# Substitutions in a minibinder against a Nonomuraea anti-sigma factor antagonist

The target is an anti-sigma factor antagonist from Nonomuraea.

Target sequence: MELKVSTRSHAGQALVAIAGEIDLYTAPRLQSEFTRLLQDGPSRVVIDMSQVDFCDSTGMNVLLSALKRVRERGGQLEVAAPRPAVRKILQVTGLDSVFTVHEEVPEELLISEGS

Starting binder sequence: PEEMKKYFSEKDYKSIMELAKEIINKGKDKLFEVVEKGGDFFEFLDIVEEDYPPEMSALAAAVAYLMLVEEYKKRLQ

Computed backbone of the complex, before any changes:
């Protein structure tokens, strides 16, 4: 399954929109995108997962590794709009208390996009 | 952890659980001490990272953390 990743940045905040499936075959591209993004040093990263259909353990490892790297710089990494399948994975692994999870992409990031 | 079977392939679930048990066995006293003092997952993960890269192990570390929290709660009974 093809993975699509788009990143928009403004004022030290980044919105990373992911579409498709995050698995062993697509995770390297996602990891590379996070590595590139974090070189710029955003203080807040929000991952829009509204278009993510599937995320296995490899995908979760990439997200957690990115979270750890952002926190090492004093920043925040948050998850927005996970579909039911991903939300359930977060719940059964206890990661819904590790990630900040939003029901919708925060408006301040959308205003930057839609204004 | 038993509910995880519903959301991961059998192969993936088995790999996660095997690594979680390995993590616990490797760091048991250090990791359990984090749980006892009320340390959070990131404090736990810092210790795990000494032996296991996060990009391959972070989910298993989360499972390991939950297993040790549950064990600590049993010891309080």
């Amino acid at each position: 399954m093809e993975l699509k990743v788009s990143t928009r940045s403004h004022a030290g905040q980044a919105l990373v929109a992911i579409a498709g499936e995050i698995d062993l075959y697509t995770a390297p591209r996602l990891q590379s995108e996070f590595t590139r993004l974090l070189q710029d040093g955003p203080s807040r990263v929000v991952i829009d997962m509204s278009q993510v259909d599937f995320c296995d353990s490899t995908g979760m490892n990439v997200l957690l590794s990115a979270l750890k790297r952002v926190r090492e710089r004093g920043g925040q990494l948050e998850v927005a709009a996970p579909r039911p399948a991903v939300r359930k994975i977060l719940q059964v692994t206890g990661l819904d208390s590790v990630f900040t999870v939003h029901e919708e992409v925060p408006e301040e990031l959308l205003i930057s996009e839609g204004s | 952890p038993e509910e995880m079977k519903k959301y991961f392939s059998e192969k993936d679930y088995k790999s996660i659980m095997e690594l979680a048990k390995e993590i616990i066995n490797k760091g048991k006293d250090k990791l359990f001490e984090v749980v006892e003092k009320g340390g959070d997952f990131f404090e736990f993960l810092d210790i795990v990272e000494e032996d296991y890269p996060p990009e391959m192990s972070a989910l298993a570390a989360a499972v390991a953390y939950l297993m040790l929290v549950e064990e600590y709660k049993k010891r309080l009974q």

All structures and changes in binding described here are computed predictions, not measurements.

## 1. Positions 8, 59 and 62

Note on alanine in place of the binder's Phe8, proline in place of Leu59 and valine in place of Ala62: together they greatly weaken predicted affinity.

In the starting design, Phe8 rests against target Asp56, Ser57, Ile89 and Thr93, and Ala62 against target Leu95. Leu59 meets target Ser57, Met60 and Thr93, while its backbone hydrogen-bonds to Asn61. The mutant cannot be placed reliably on the target, and no one substitution can be blamed. The starting design remains the incumbent, the best design so far.

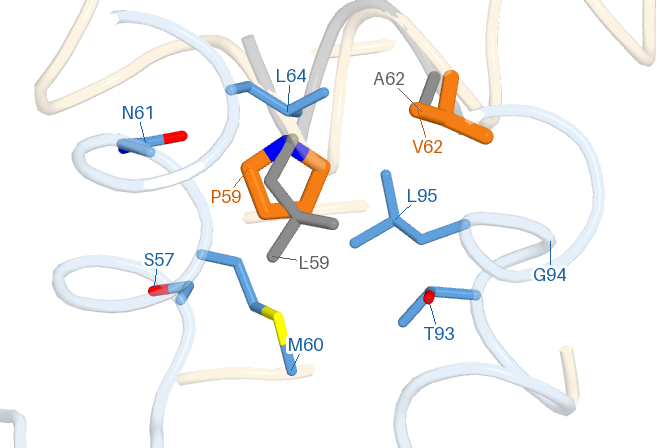
Proline at 59 and valine at 62 are shown near target Met60, Asn61, Thr93 and Leu95, with old side chains gray, new ones orange and target residues blue. Throughout, dashed lines are the polar contacts of just the one model drawn; some don't hold up in repeat predictions, and the text doesn't count them.

## 2. Position 46

According to the prediction, the mutant with leucine in place of Asp46 binds worse than the incumbent.

Asp46, in the binder's fourth helix, forms a salt bridge with target Lys68. Uncharged leucine finds no lasting contact, and binder Phe42 trades target Leu67 and Val98 for Lys68. The missing charge pair is a likely cause, and aspartate stays.

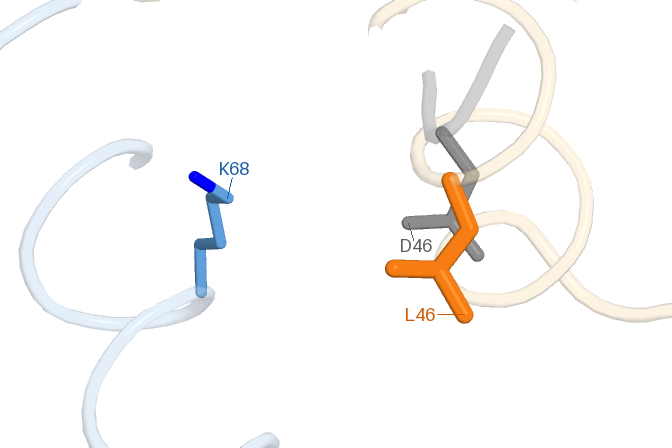
Leucine in place of Asp46 is shown with target Lys68.

## 3. Positions 8, 42 and 49

Carrying leucine in place of Phe8, leucine in place of Phe42 and phenylalanine in place of Glu49, the modelled complex appears far less stable than the incumbent.

Binder Phe42 ordinarily lies against target Leu67, Arg71 and Val98, and Glu49 pairs with target Lys68. Losing the original aromatic rings and that charge may remove too much support, but there is no dependable bound structure to confirm this. The set is dropped.

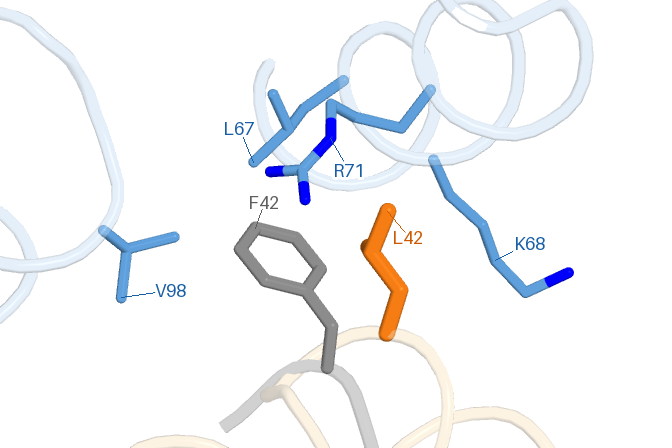
Leucine in place of Phe42 is shown with target Leu67, Lys68, Arg71 and Val98.

## 4. Position 42

With methionine in place of Phe42, the complex is predicted to be about equally stable.

Methionine keeps target Leu67 and Arg71, gives up Val98 and picks up Lys68. A long, flexible hydrophobic side chain seems able to stand in for the ring. With no clear gain, the incumbent keeps phenylalanine.

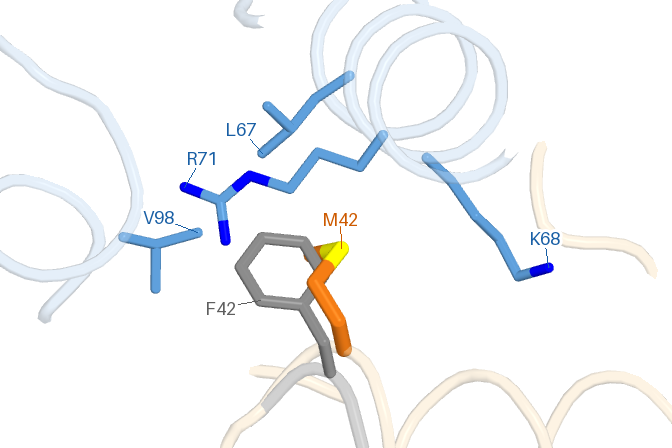
Methionine in place of Phe42 is shown with target Leu67, Lys68, Arg71 and Val98.

## 5. Position 8

Note on isoleucine in place of Phe8: it weakens predicted affinity for the target.

From this binder loop, isoleucine reaches only target Ile89, losing Asp56, Ser57 and Thr93. Binder Asp12 also loses its hydrogen bond to the backbone of target Ser57. The shorter, branched side chain probably cannot span the patch, and a new salt bridge from binder Asp40 to target Arg71 does not compensate. Phe8 stays.

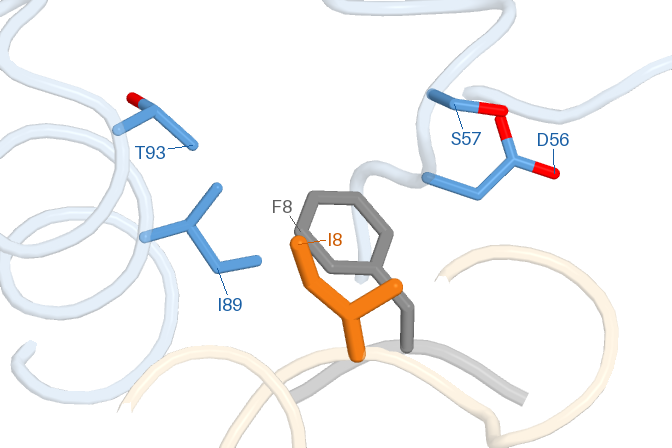
Isoleucine in place of Phe8 is shown with target Asp56, Ser57, Ile89 and Thr93.

## 6. Position 55

According to the prediction, the mutant with proline in place of Glu55 binds less well than the incumbent.

Glu55, in a binder loop, only grazes target Asn61, Ser65 and Arg69, and proline still grazes Asn61 and Ser65. Nearby, binder Leu59 loses contact with target Met60. Proline's rigid backbone may disturb the approach to the fifth helix, though its own contacts explain little. Glu55 stays.

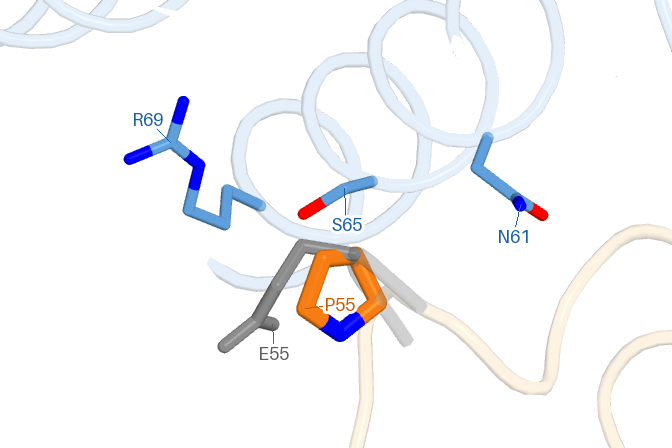
Proline in place of Glu55 is shown with target Asn61, Ser65 and Arg69.

## 7. Position 8

Carrying tyrosine in place of Phe8, the modelled complex appears less stable than the incumbent.

The ring still covers target Asp56, Ser57 and Ile89, but no longer Thr93. Tyrosine adds only a hydroxyl, so the site may be sensitive to extra length or polarity as well as to the reduced reach of isoleucine. Phenylalanine is retained.

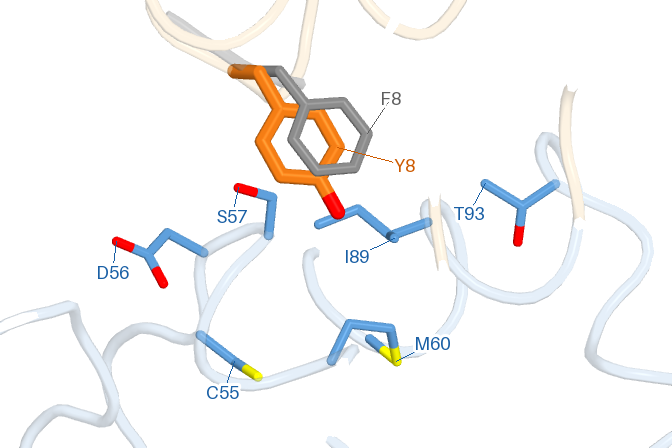
Tyrosine in place of Phe8 is shown with target Asp56, Ser57, Ile89 and Thr93.

## 8. Position 66

Following the substitution of glutamine in place of Leu66, the complex is predicted to be more stable.

Leucine, in the binder's fifth helix, merely brushes target Val92, Thr93 and Gly94. Glutamine settles against Thr93 and hydrogen-bonds to its backbone. This stretch of target backbone appears to favor a polar partner, which leucine cannot be. The mutant becomes the incumbent, carrying Gln66 forward.

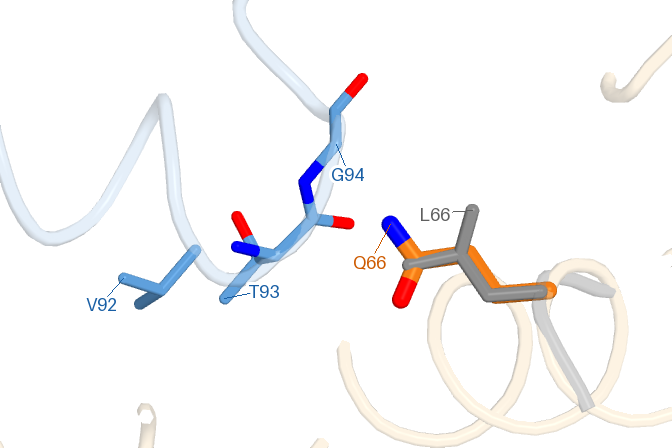
Glutamine in place of Leu66 is shown with target Val92, Thr93 and Gly94.

## 9. Positions 7, 16 and 58

Note on glutamine in place of Tyr7, glycine in place of Ile16 and leucine in place of Ala58: the combination weakens predicted affinity.

Position 7 lets go of target Lys88 and Val92, and position 16 of target Ser57. Leu58 keeps target Leu64 and adds Ser65, but lacks alanine's backbone hydrogen bond to Asn61. The binder shifts, gaining contacts with target Glu21, Phe54 and Cys55 while its own Glu3 and Met4 leave target Val92. The individual effects cannot be separated, and none of the substitutions is kept.

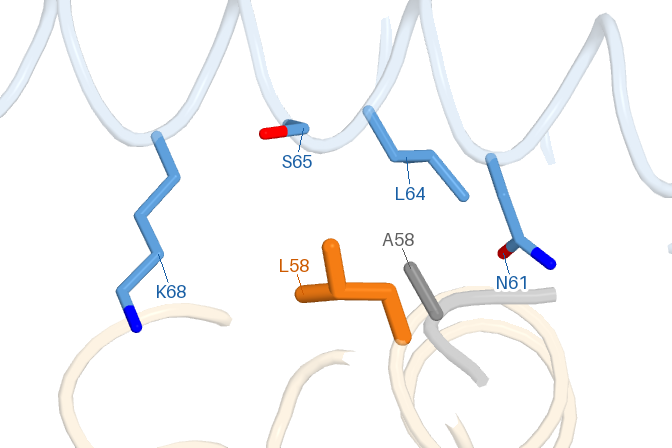
Leucine in place of Ala58 is shown with target Asn61, Leu64, Ser65 and Lys68.

## 10. Position 49

According to the prediction, the mutant with tyrosine in place of Glu49 binds worse than the incumbent.

Tyrosine still leans on target Lys68 but cannot form the salt bridge, and binder Leu59 loses target Met60. Removing the like-charge pairing with target Glu72 apparently does not repay those losses. Glu49 stays.

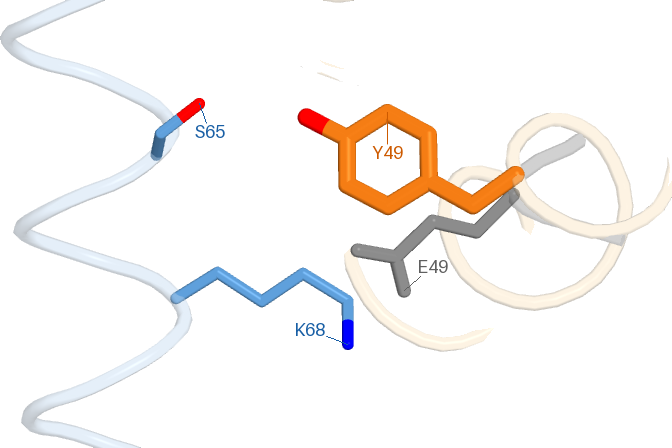
Tyrosine in place of Glu49 is shown with target Ser65 and Lys68.

## 11. Positions 41, 54 and 56

Carrying isoleucine in place of Phe41, valine in place of Pro54 and tyrosine in place of Met56, the modelled complex appears less stable than the incumbent.

Isoleucine preserves the contact with target Val98, while valine loses proline's light touch on target Asn61 and Ser65. Tyrosine skims target Lys68 and lacks the backbone hydrogen bond that Met56 makes to target Asn61. The altered loop is a plausible cause, though it is not isolated. The incumbent stands.

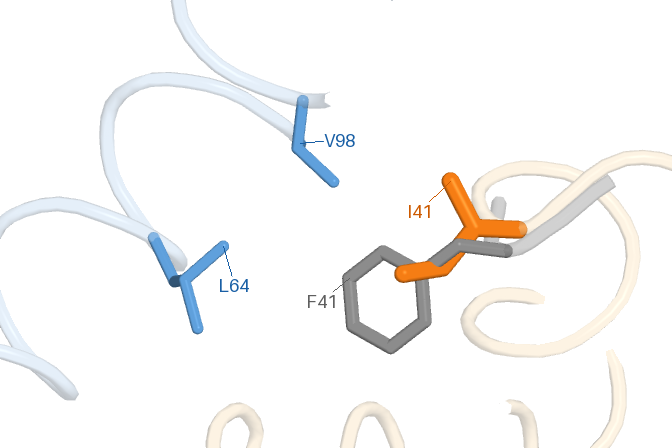
Isoleucine in place of Phe41 is shown with target Leu64 and Val98.

## 12. Position 59

With glutamate in place of Leu59, the complex is predicted to be much less stable.

Glutamate still meets target Ser57, Met60 and Thr93, but the backbone hydrogen bond to Asn61 disappears. Binder Phe8 loses its contact with target Ser57, and binder Asp12 loses a hydrogen bond to that serine. Burying a charge beside the target's methionine is probably costly and may unsettle neighboring contacts. Leu59 stays.

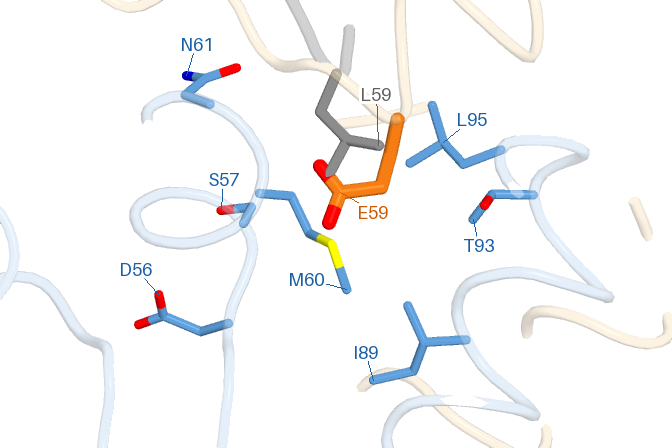
Glutamate in place of Leu59 is shown with target Ser57, Met60, Asn61 and Thr93.

## 13. Positions 4, 62 and 66

Note on leucine in place of Met4, arginine in place of Ala62 and arginine in place of Gln66: together they greatly improve predicted affinity.

Arg62 keeps alanine's contact with target Leu95 and adds hydrogen bonds to the backbone of Thr93 and Gly94. Arg66 retains glutamine's hold on target Thr93 and also bonds to the backbone of Val92. Arginine's long chain and hydrogen-bond-donating tip plausibly suit the carbonyls at the end of this target helix.

Leu4 touches target Val92 and Thr93 more faintly than methionine does, and binder Phe8 loses target Thr93, so that contact seems dispensable here. The new bonds point toward the arginines, but this mutant alone cannot assign credit. It becomes the incumbent with all three substitutions.

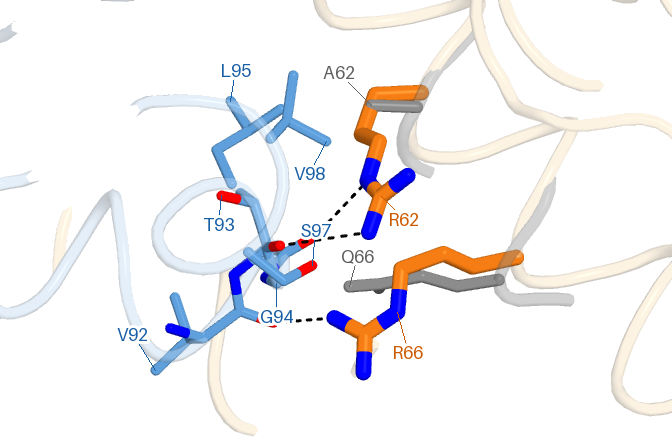
Arginines in place of Ala62 and Gln66 are shown with target Val92, Thr93, Gly94 and Leu95.

## 14. Positions 54, 59 and 62

According to the prediction, the mutant with valine in place of Pro54, isoleucine in place of Leu59 and alanine in place of Arg62 binds far worse than the incumbent.

Valine keeps target Ser65 and adds Lys68, while isoleucine keeps leucine's contacts and adds target Thr93. Alanine still touches target Leu95 but cannot bond to the Thr93 and Gly94 backbone, and binder Arg66 loses its bond to target Thr93. The lost hydrogen bonds are the likeliest explanation, although the other substitutions may contribute. The set is dropped.

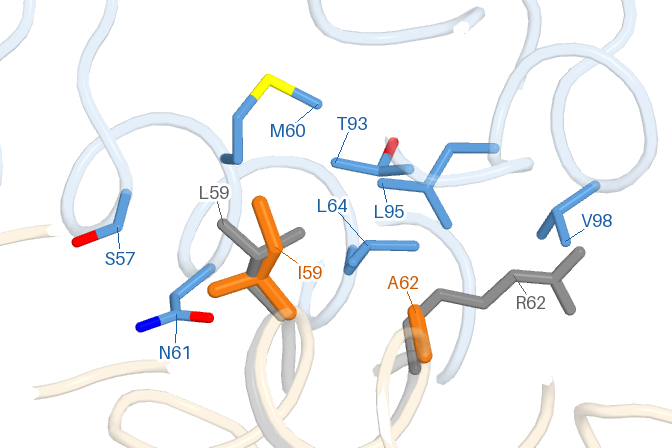
Isoleucine at 59 and alanine at 62 are shown with target Ser57, Met60, Asn61, Thr93 and Leu95.

## 15. Position 62

Carrying only alanine in place of Arg62, the modelled complex appears far less stable than the incumbent.

Contact with target Leu95 survives, but the bonds to the Thr93 and Gly94 backbone vanish, and binder Arg66 again loses its bond to target Thr93. This isolates Arg62 as a major contributor in this design, perhaps partly by helping to position Arg66. Arginine stays.

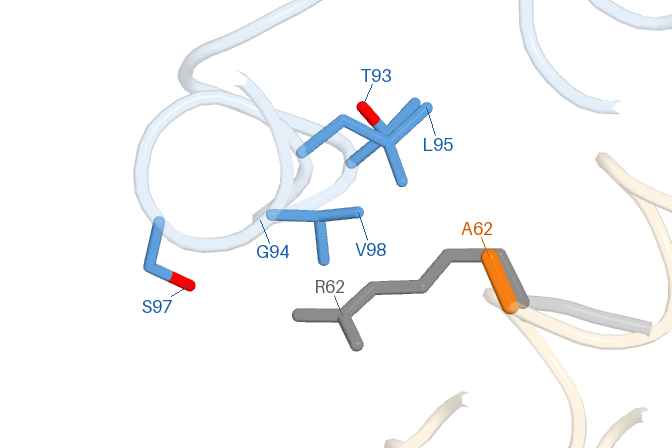
Alanine in place of Arg62 is shown with target Thr93, Gly94 and Leu95.

## 16. Position 1

Following the substitution of methionine in place of Pro1, the complex is predicted to be about equally stable.

Neither residue makes lasting contact with the target, which fits a neutral result at the binder's tip. The incumbent keeps proline.

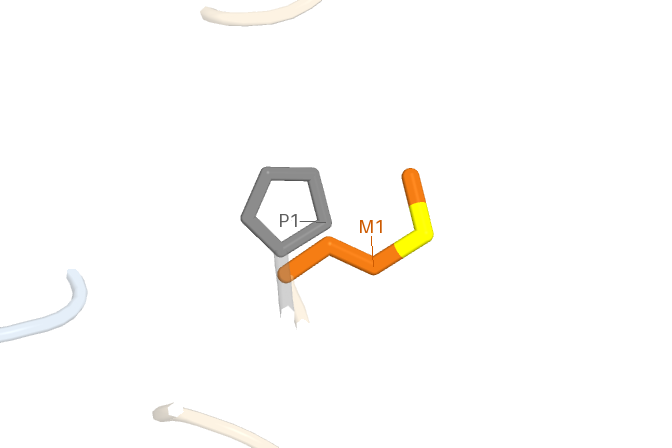
Methionine in place of Pro1 is shown with no target residue near enough to draw.

## The best design

Mutant 13 is the best overall and is predicted to bind far better than the starting design. It carries leucine in place of Met4 and arginines in place of Ala62 and the original Leu66.

Final binder sequence: PEELKKYFSEKDYKSIMELAKEIINKGKDKLFEVVEKGGDFFEFLDIVEEDYPPEMSALAARVAYRMLVEEYKKRLQ

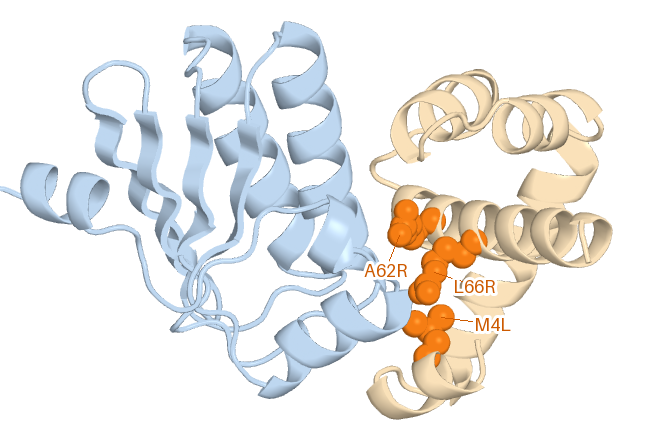
The whole final complex is shown with the target pale blue, the binder pale orange and the side chains that differ from the start as orange spheres.

## What this target wants from a binder

The predictions favor long hydrogen-bond donors facing the target backbone from Val92 to Gly94. Arginine at binder position 62 has the clearest support. At 66, glutamine does better than leucine, and arginine appears in the best design without being tested alone.

They also favor hydrophobic side chains at binder positions 8 and 59: phenylalanine against target Ser57 and Ile89, and leucine against target Met60. Position 42 accepts phenylalanine or methionine beside target Leu67 and Arg71. Acidic residues at 46 and 49 suit target Lys68, despite nearby Glu72.

Binder Tyr7 and Ile16 seem worth keeping, as does the backbone at 56, 58 and 59 that bonds to target Asn61, though that evidence comes mostly from combined substitutions.

The predictions disfavor alanine at 62, a negative charge at 59, isoleucine or tyrosine at 8, proline at 55, and trading either acid facing target Lys68 for an uncharged side chain.